Designing a minibinder against Caspase-3

The target is Caspase-3: LENTENGICKTTEEMDWNSSKSEASDPYRYKMDYPCIGTCVVINNKNFHQKTGMGTRNGTDVDAASVANTFKKLGYKVKILNDQTVAQMKKLLLDASKEDHKKNASFVCVMLSHGDEGVIYGTDGCEKFDTLVQCFKGNHCKGLVGKPKLFFIQVSSLWQSTAPGSYRRCVRCWSATVGSWI

The starting binder is: MSIDITLELRLNEDGEPELVARINGREFIIPANGEISVRVPDYNVRIIADFDDEGDDATVFVHIEEP

A model of the two together, with the target as the first chain:
Amino acid sequence: LENTENGICKTTEEMDWNSSKSEASDPYRYKMDYPCIGTCVVINNKNFHQKTGMGTRNGTDVDAASVANTFKKLGYKVKILNDQTVAQMKKLLLDASKEDHKKNASFVCVMLSHGDEGVIYGTDGCEKFDTLVQCFKGNHCKGLVGKPKLFFIQVSSLWQSTAPGSYRRCVRCWSATVGSWI
Amino acid sequence: MSIDITLELRLNEDGEPELVARINGREFIIPANGEISVRVPDYNVRIIADFDDEGDDATVFVHIEEP
Repeated sequence: LENTENGICKTTEEMDWNSSKSEASDPYRYKMDYPCIGTCVVINNKNFHQKTGMGTRNGTDVDAASVANTFKKLGYKVKILNDQTVAQMKKLLLDASKEDHKKNASFVCVMLSHGDEGVIYGTDGCEKFDTLVQCFKGNHCKGLVGKPKLFFIQVSSLWQSTAPGSYRRCVRCWSATVGSWI
Repeated sequence: MSIDITLELRLNEDGEPELVARINGREFIIPANGEISVRVPDYNVRIIADFDDEGDDATVFVHIEEP
């Protein structure tokens, strides 16, 4: 993979990654001949307001850097947003859903925070996961209809005060985005 | 200990979309609109393949939860 943080879109000299043409007329394949693989939003919440009762997520910065590097190597334009409130998470996801995805093949969101049954924490409280991702569903995000949308949610369900070896929580999240079928 | 998850969206032998997940080297097949839960050391991994509009609109959720 060849992309930088700007998610450089490649031209015809990228023939090695497009080892065969996408079967664009095949209704059972995701089209992967778009100029850009897409955007990857990483929400990295480490520090939580005392009122939430949630402890510092030591080690999450290492995990966020590792995830970001993984998706950069896959060609994604990676954005890392640290210590986001619930309102900030809603706004950044809404904004991402409204970006021009015409040239993008896919979308990725990685959420690293505290969580519980069906909810995820911002720094100041929690929100239903379904509410946060609603803006990407169906016709709410026309630019991503028919394109893969991947949400990786890593949550700690209890108070976590230490994380020695936290870089060992690296998630390798993706393969086969280049239209390799079966 | 780190966790390795890789995902591949493909068509099965019947031409239907499916999700292939590899979790620490073990392969799992998730059919369209299916879900799996796998316990590995230190984590519970739940993967959901959500397809809308007759499989045209694929959304994948990967939940990685500490016990």

All structures and outcomes here come from computational predictions of the interface, and none is measured.

What happens to binding in the binder variant S2D, L11F, E66K? It is predicted to go down, so the starting design remains the baseline. Binder E66 has a backbone hydrogen bond with target V155 and rests against S156, whereas K66 only grazes S156. Binder F11 reaches target R29 and Y30 as well as Y28, and position 2 has no steady contact either way. The pose also shifts, so no single replacement can be blamed.

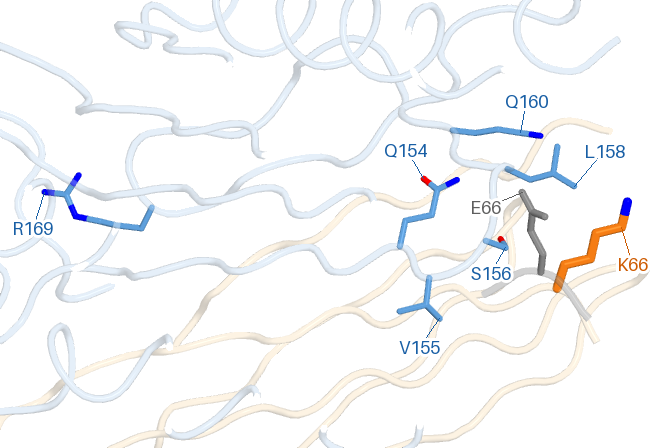
E66K near target Q154, V155 and S156, with the old side chain gray, the new one orange and target residues blue. The close-ups each come from a single predicted structure, whose polar contacts are dashed; a bond that most other predictions lack is treated as absent in the text.

Is binding worse or better with I5V, F51M and T59G? Far worse, by prediction, and the baseline stands. Binder F51 originally lies against target Y30 and binder T59 against target K149 and F151, while I5 has no steady partner. The variant cannot be placed reliably on the target. Glycine may destabilize the strand that pairs with the target, but its effect is not isolated.

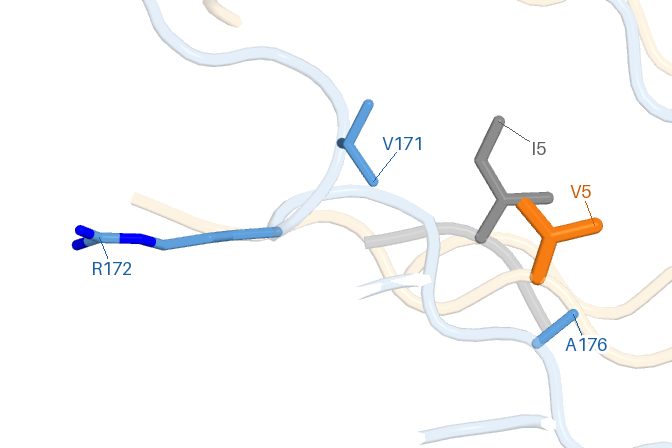
I5V with target V171, R172 and A176.

If I introduce P17R, what happens to binding? Predicted binding increases, and R17 joins the baseline. Proline at this spot in the binder's second strand makes no steady contact, whereas the long, polar arginine hydrogen-bonds to target Y30. The backbone of binder D56 also bonds to Y30, and that of binder L9 to target S180 and I182. Removing proline from a strand may therefore help alongside the direct contact.

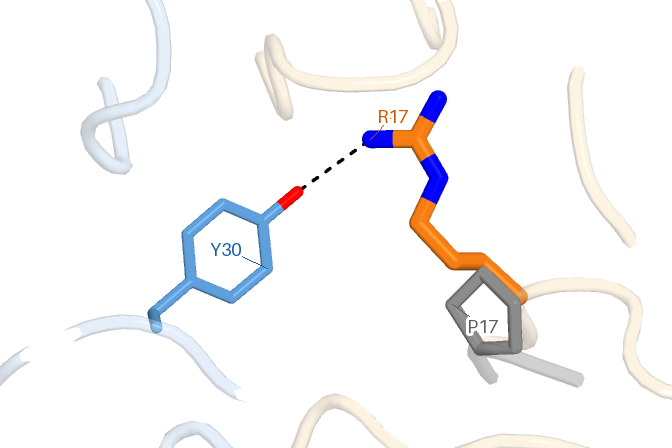
P17R beside target Y30.

What do D4S, R10Y and V62A do to binding? They are predicted to impair it severely and are dropped. Binder S4 loses the aspartate's hydrogen bond to target S175, and position 10 trades a glancing contact with target I182 for one with R29. Binder A62 keeps its backbone bonds to target F151 and I153 and still touches F152, though alanine probably fills that hydrophobic site less well. Binder L7 also loses a backbone bond to target G179.

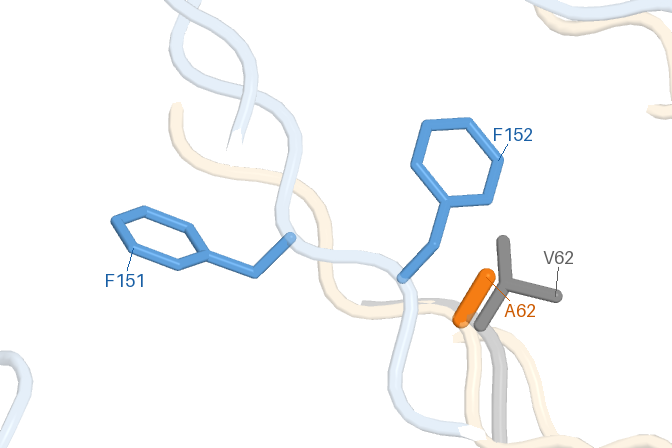
V62A beside target F151 and F152.

Should I expect V60F and V62M to boost binding? No, expect a steep decline; the baseline keeps both valines. They sit in the binder's sixth strand, bonding to the backbone of target K149, F151 and I153 while meeting L150 and F152. The variant has no dependable bound arrangement, which suggests that at least one larger side chain does not fit.

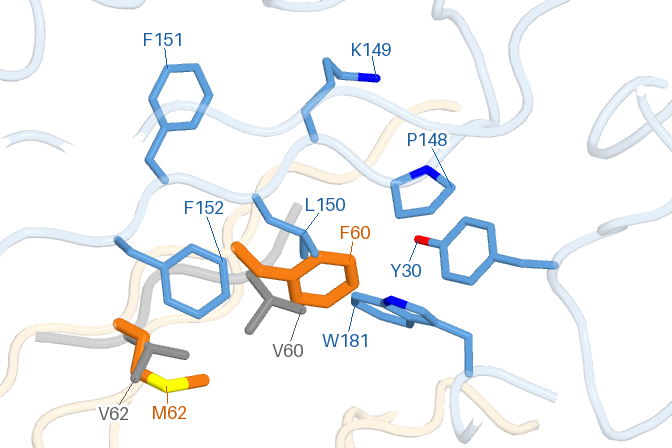
V60F and V62M with target K149, L150, F151 and F152.

What happens to binding in the I3L, L9I variant? It is predicted to go up, and both replacements enter the baseline. In its loop, binder L3 keeps the contact with target W174 and the backbone bond to S175, and adds one to C173. Binder I9, in the first strand, stays against target Y30 and W181 but loses the backbone bonds to S180 and I182. Binder L7 moves from target F152 to L150. These mixed changes do not clearly explain the gain.

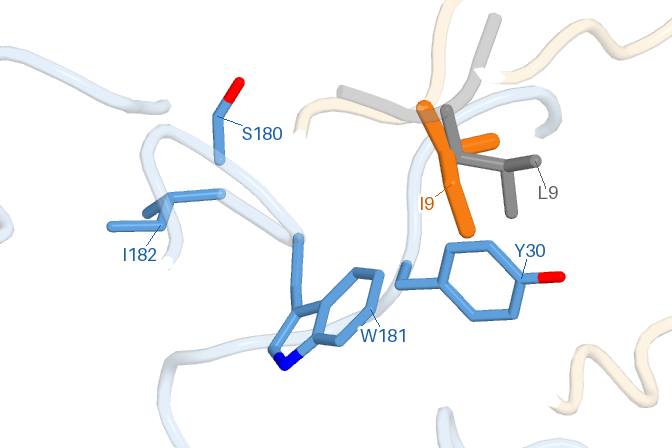
L9I among target Y30, S180, W181 and I182.

Is binding worse or better with L7V, D57P and H63I? Much worse in the prediction, so none is kept. Binder D57 touches target V145, bonds to the G146 backbone and forms a salt bridge with K149. Uncharged proline loses all of this. The shorter binder V7 keeps its backbone bonds but no longer reaches target L150, while position 63 still meets target I153. Either loss could matter.

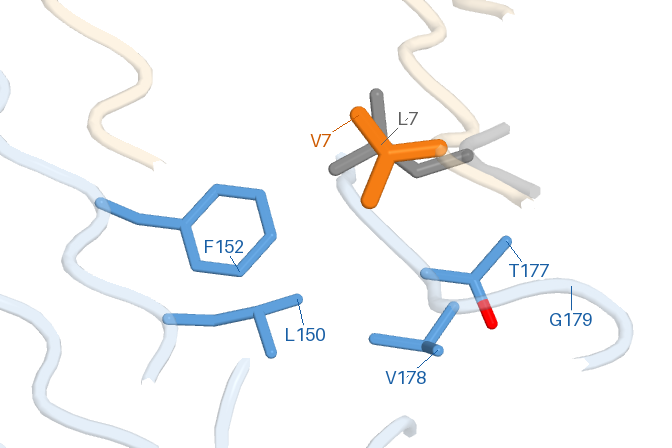
L7V near target L150, F152, T177 and G179.

Suppose I introduce E65F: what happens to binding? Predicted binding stays about level, and the baseline keeps E65. Both side chains at this end of the sixth strand lie against target V155. Phenylalanine also touches target E117, which gains a salt bridge with binder R46, but these additions bring no evident benefit.

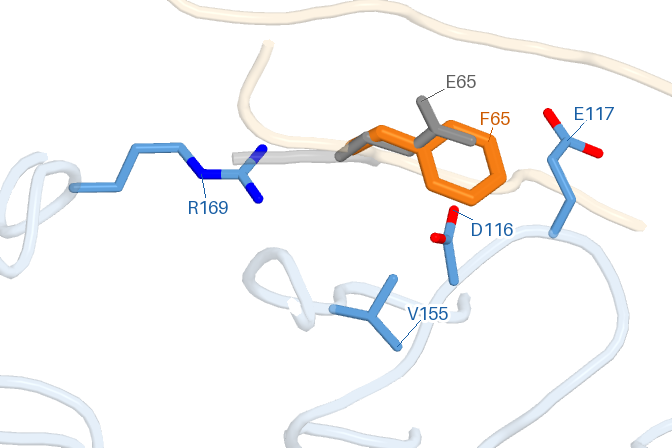
E65F near target D116, E117 and V155.

What do L3G and R17W do to binding? They greatly weaken it in the model and are discarded. Without a side chain, binder G3 loses target W174, along with the backbone bond to S175. Binder W17 leans on target Y30 but lacks arginine's hydrogen bond to it. Both changes plausibly contribute.

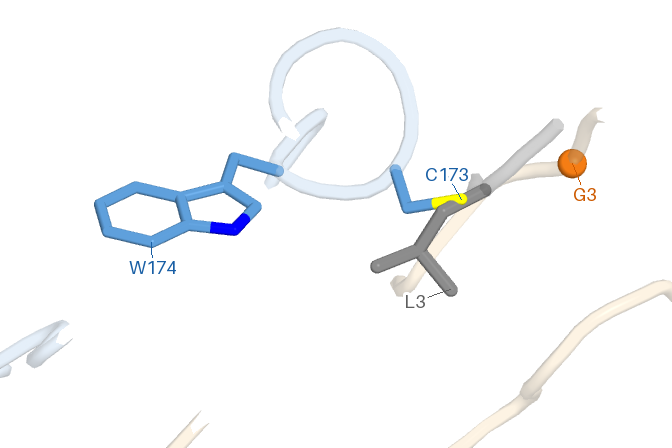
L3G beside target C173 and W174.

Should I expect E65R to boost binding? No, expect little change, and the baseline stays. Binder R65 keeps the contact with target V155 and adds a salt bridge to D116. Acidic, aromatic and basic residues all fare alike here, suggesting that this side chain matters little.

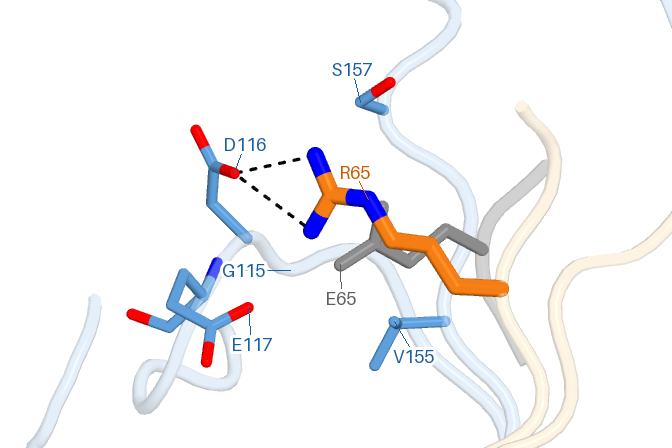
E65R near target D116, E117 and V155.

What happens to binding in the L3F, D4Q, L11K variant? It is predicted to stay roughly put, and the variant is not adopted. Binder F3 loses the backbone bonds to target C173 and S175 but still lies against W174, so a large hydrophobic group there may suffice. Binder Q4 adds a hydrogen bond to target T177, which could compensate. Binder K11 meets target Y28 as leucine does.

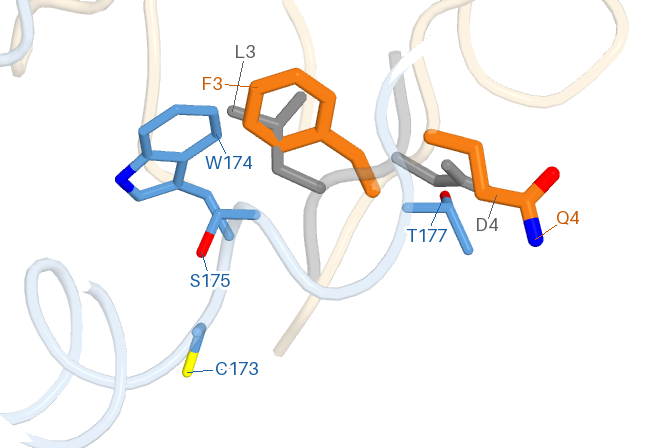
L3F and D4Q with target C173, W174, S175 and T177.

Is binding worse or better with D57I and F61M? It is computed to be far worse, leaving the baseline as it is. Binder I57 gives up target V145, G146 and the K149 salt bridge, making only a backbone hydrogen bond to Y30. Binder F61 spans a hydrophobic patch of target F129, V133 and F151, of which methionine retains only F129. The lost charge pair and the lost ring are both likely causes.

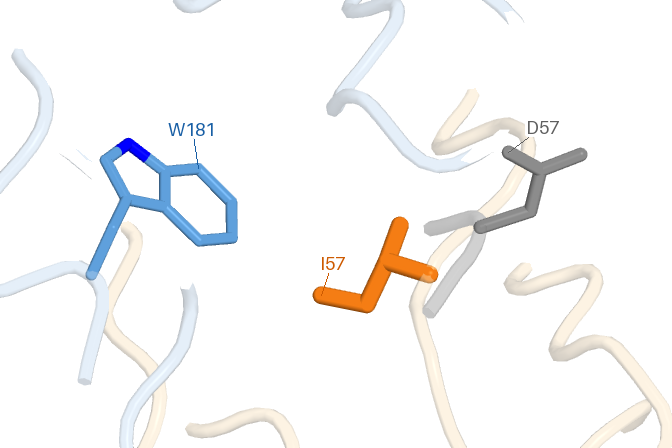
D57I near target W181, with the old binder laid onto the new pose.

If I introduce S2I, L3M and E66K, what happens to binding? Predicted binding decreases, so these are left out. Binder I2 trades serine's hydrogen bond to the target C173 backbone for contact with R172, and binder M3 only brushes target C173, W174 and S175. Position 66 makes marginal contacts before and after. A looser hold by the binder's N-terminal loop is a reasonable inference.

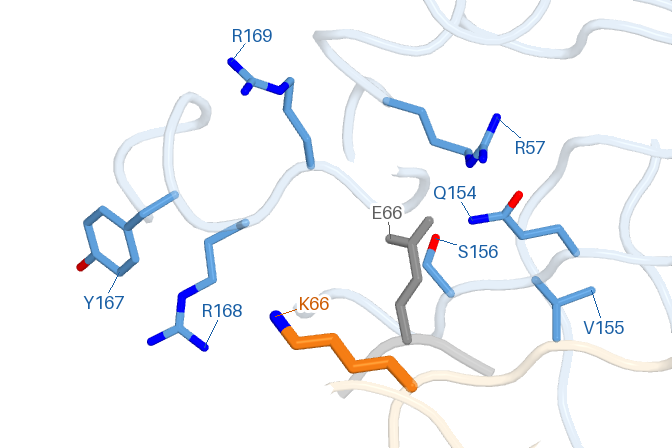
E66K near target Q154, V155 and R168.

What do Y43F and E66M do to binding? They leave predicted binding essentially unchanged and are not carried forward. Binder F43 loses the tyrosine's contact with target R169, while binder M66 settles against target S156 and forms backbone bonds with V155 and S157. The effects may cancel, or both may be small.

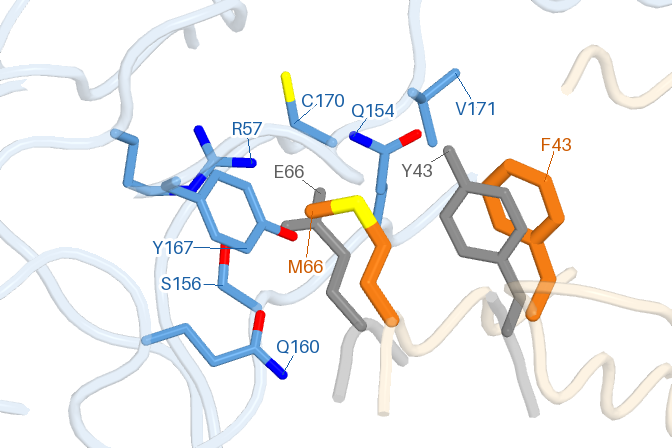
E66M and Y43F with target Q154, S156, Q160 and Y167.

Should I expect L3Q, A58R and F61S to boost binding? No, expect a decline, and the baseline holds. Binder Q3 leaves target W174 for R172, and the small, polar binder S61 scarcely reaches target F129 and F151. Binder R58 keeps its backbone bond to target K149 but touches G146 in place of Y30, while neighboring binder D57 loses its salt bridge. Polar side chains seem poorly suited to these aromatic surfaces, though none is tested alone.

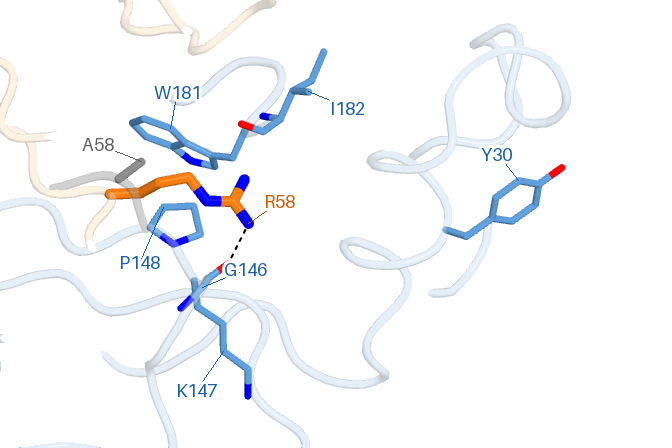
A58R near target Y30, G146, K147 and P148.

What happens to binding in the I5H, E66N variant? It is predicted to fall sharply, and neither replacement is kept. Binder I5 pairs with the backbone of target S175 and T177, whereas H5 lies against S180 in a shifted pose. Binder N66 gains firmer contact with target Q160 and Y167, but binder I9 loses target W181 and binder I64 loses its backbone bond to target V155. The new contacts apparently cannot offset disturbed pairing on two strands.

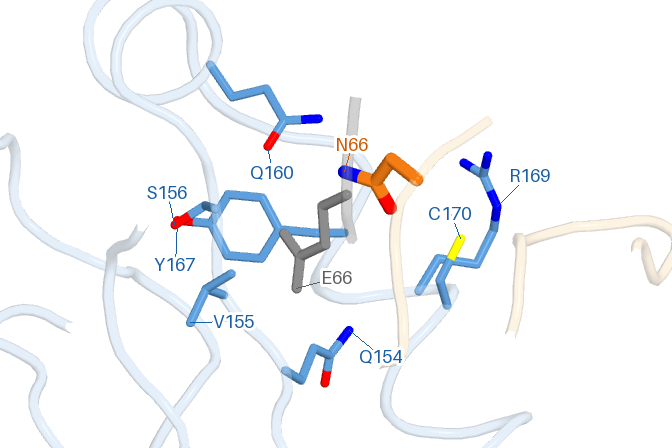
E66N near target V155, Q160 and Y167.

Is binding worse or better with I9T, Y43D and D57V? Far worse, as modelled, so the baseline is unchanged. Binder T9 exchanges hydrophobic contact with target Y30 and W181 for a hydrogen bond to the W181 backbone. Binder V57 loses the salt bridge to target K149 and has no steady partner. Binder D43 leaves target R169 for a salt bridge with R172, which evidently does not rescue the variant.

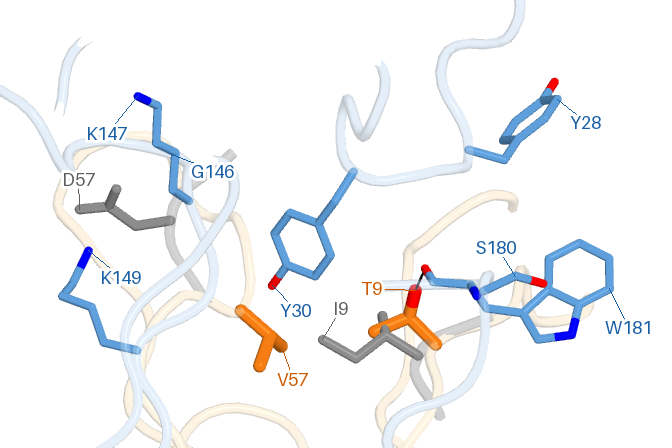
I9T and D57V with target Y30, G146, K149 and W181.

Suppose I introduce D4E, G55D and A58I: what happens to binding? Predicted binding increases, and all three enter the baseline. Binder I58 keeps alanine's contact with target Y30 and backbone bond to K149, and extends to G146, K147 and P148. Binder D55 newly touches target G138, while position 4 still only grazes target S175. Binder D57 loses its hydrogen bond to target G146 but keeps its salt bridge. Fuller packing by isoleucine is a plausible reason, although the replacements are not separated.

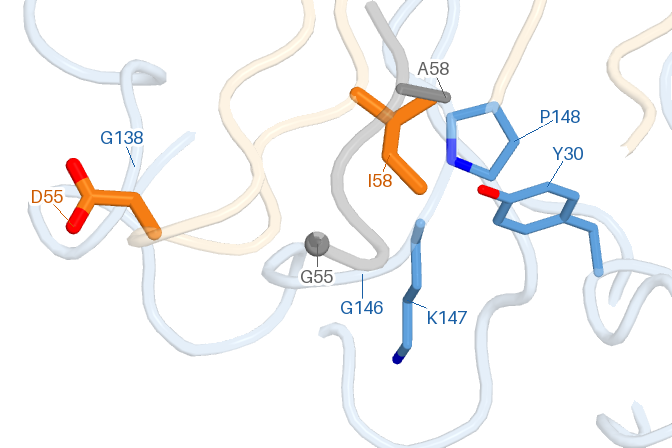
A58I and G55D with target Y30, G138, G146, K147 and P148.

The best design carries I3L, D4E, L9I, P17R, G55D and A58I, and is predicted to bind far better than the start, with a confidently modelled interface: MSLEITLEIRLNEDGERELVARINGREFIIPANGEISVRVPDYNVRIIADFDDEDDDITVFVHIEEP

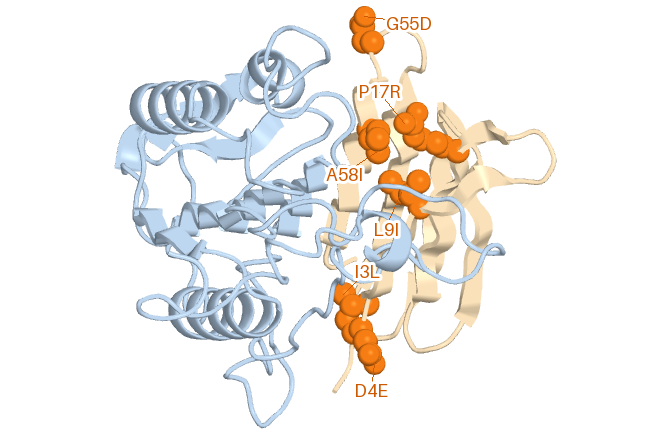
The whole final complex, with the target pale blue, the binder pale orange and side chains that differ from the start as orange spheres.

The predictions favor a binder whose sixth strand, residues 56 to 64, pairs with the target backbone from G146 to V155. Along it, they favor aspartate at 57 for target K149, isoleucine at 58 for target Y30 and P148, valines at 60 and 62 for target L150 and F152, and phenylalanine at 61 for target F129, V133 and F151. Elsewhere they favor a hydrophobic residue such as leucine at 3 against target W174, leucine at 7 against target F152 and W181, and isoleucine at 9 against target Y30 and W181, with binder I5 maintaining backbone pairing. Arginine at 17, bonded to target Y30, is the only gain traced to a single replacement.

Binder position 65 tolerates varied chemistry without predicted benefit. The changes to avoid are inferred from combined replacements: removing the aspartate at 57, enlarging 60 and 62 together, shrinking 7, 61 or 62, putting glycine at 3 or 59, and placing polar residues at 3, 5, 9, 58 or 61.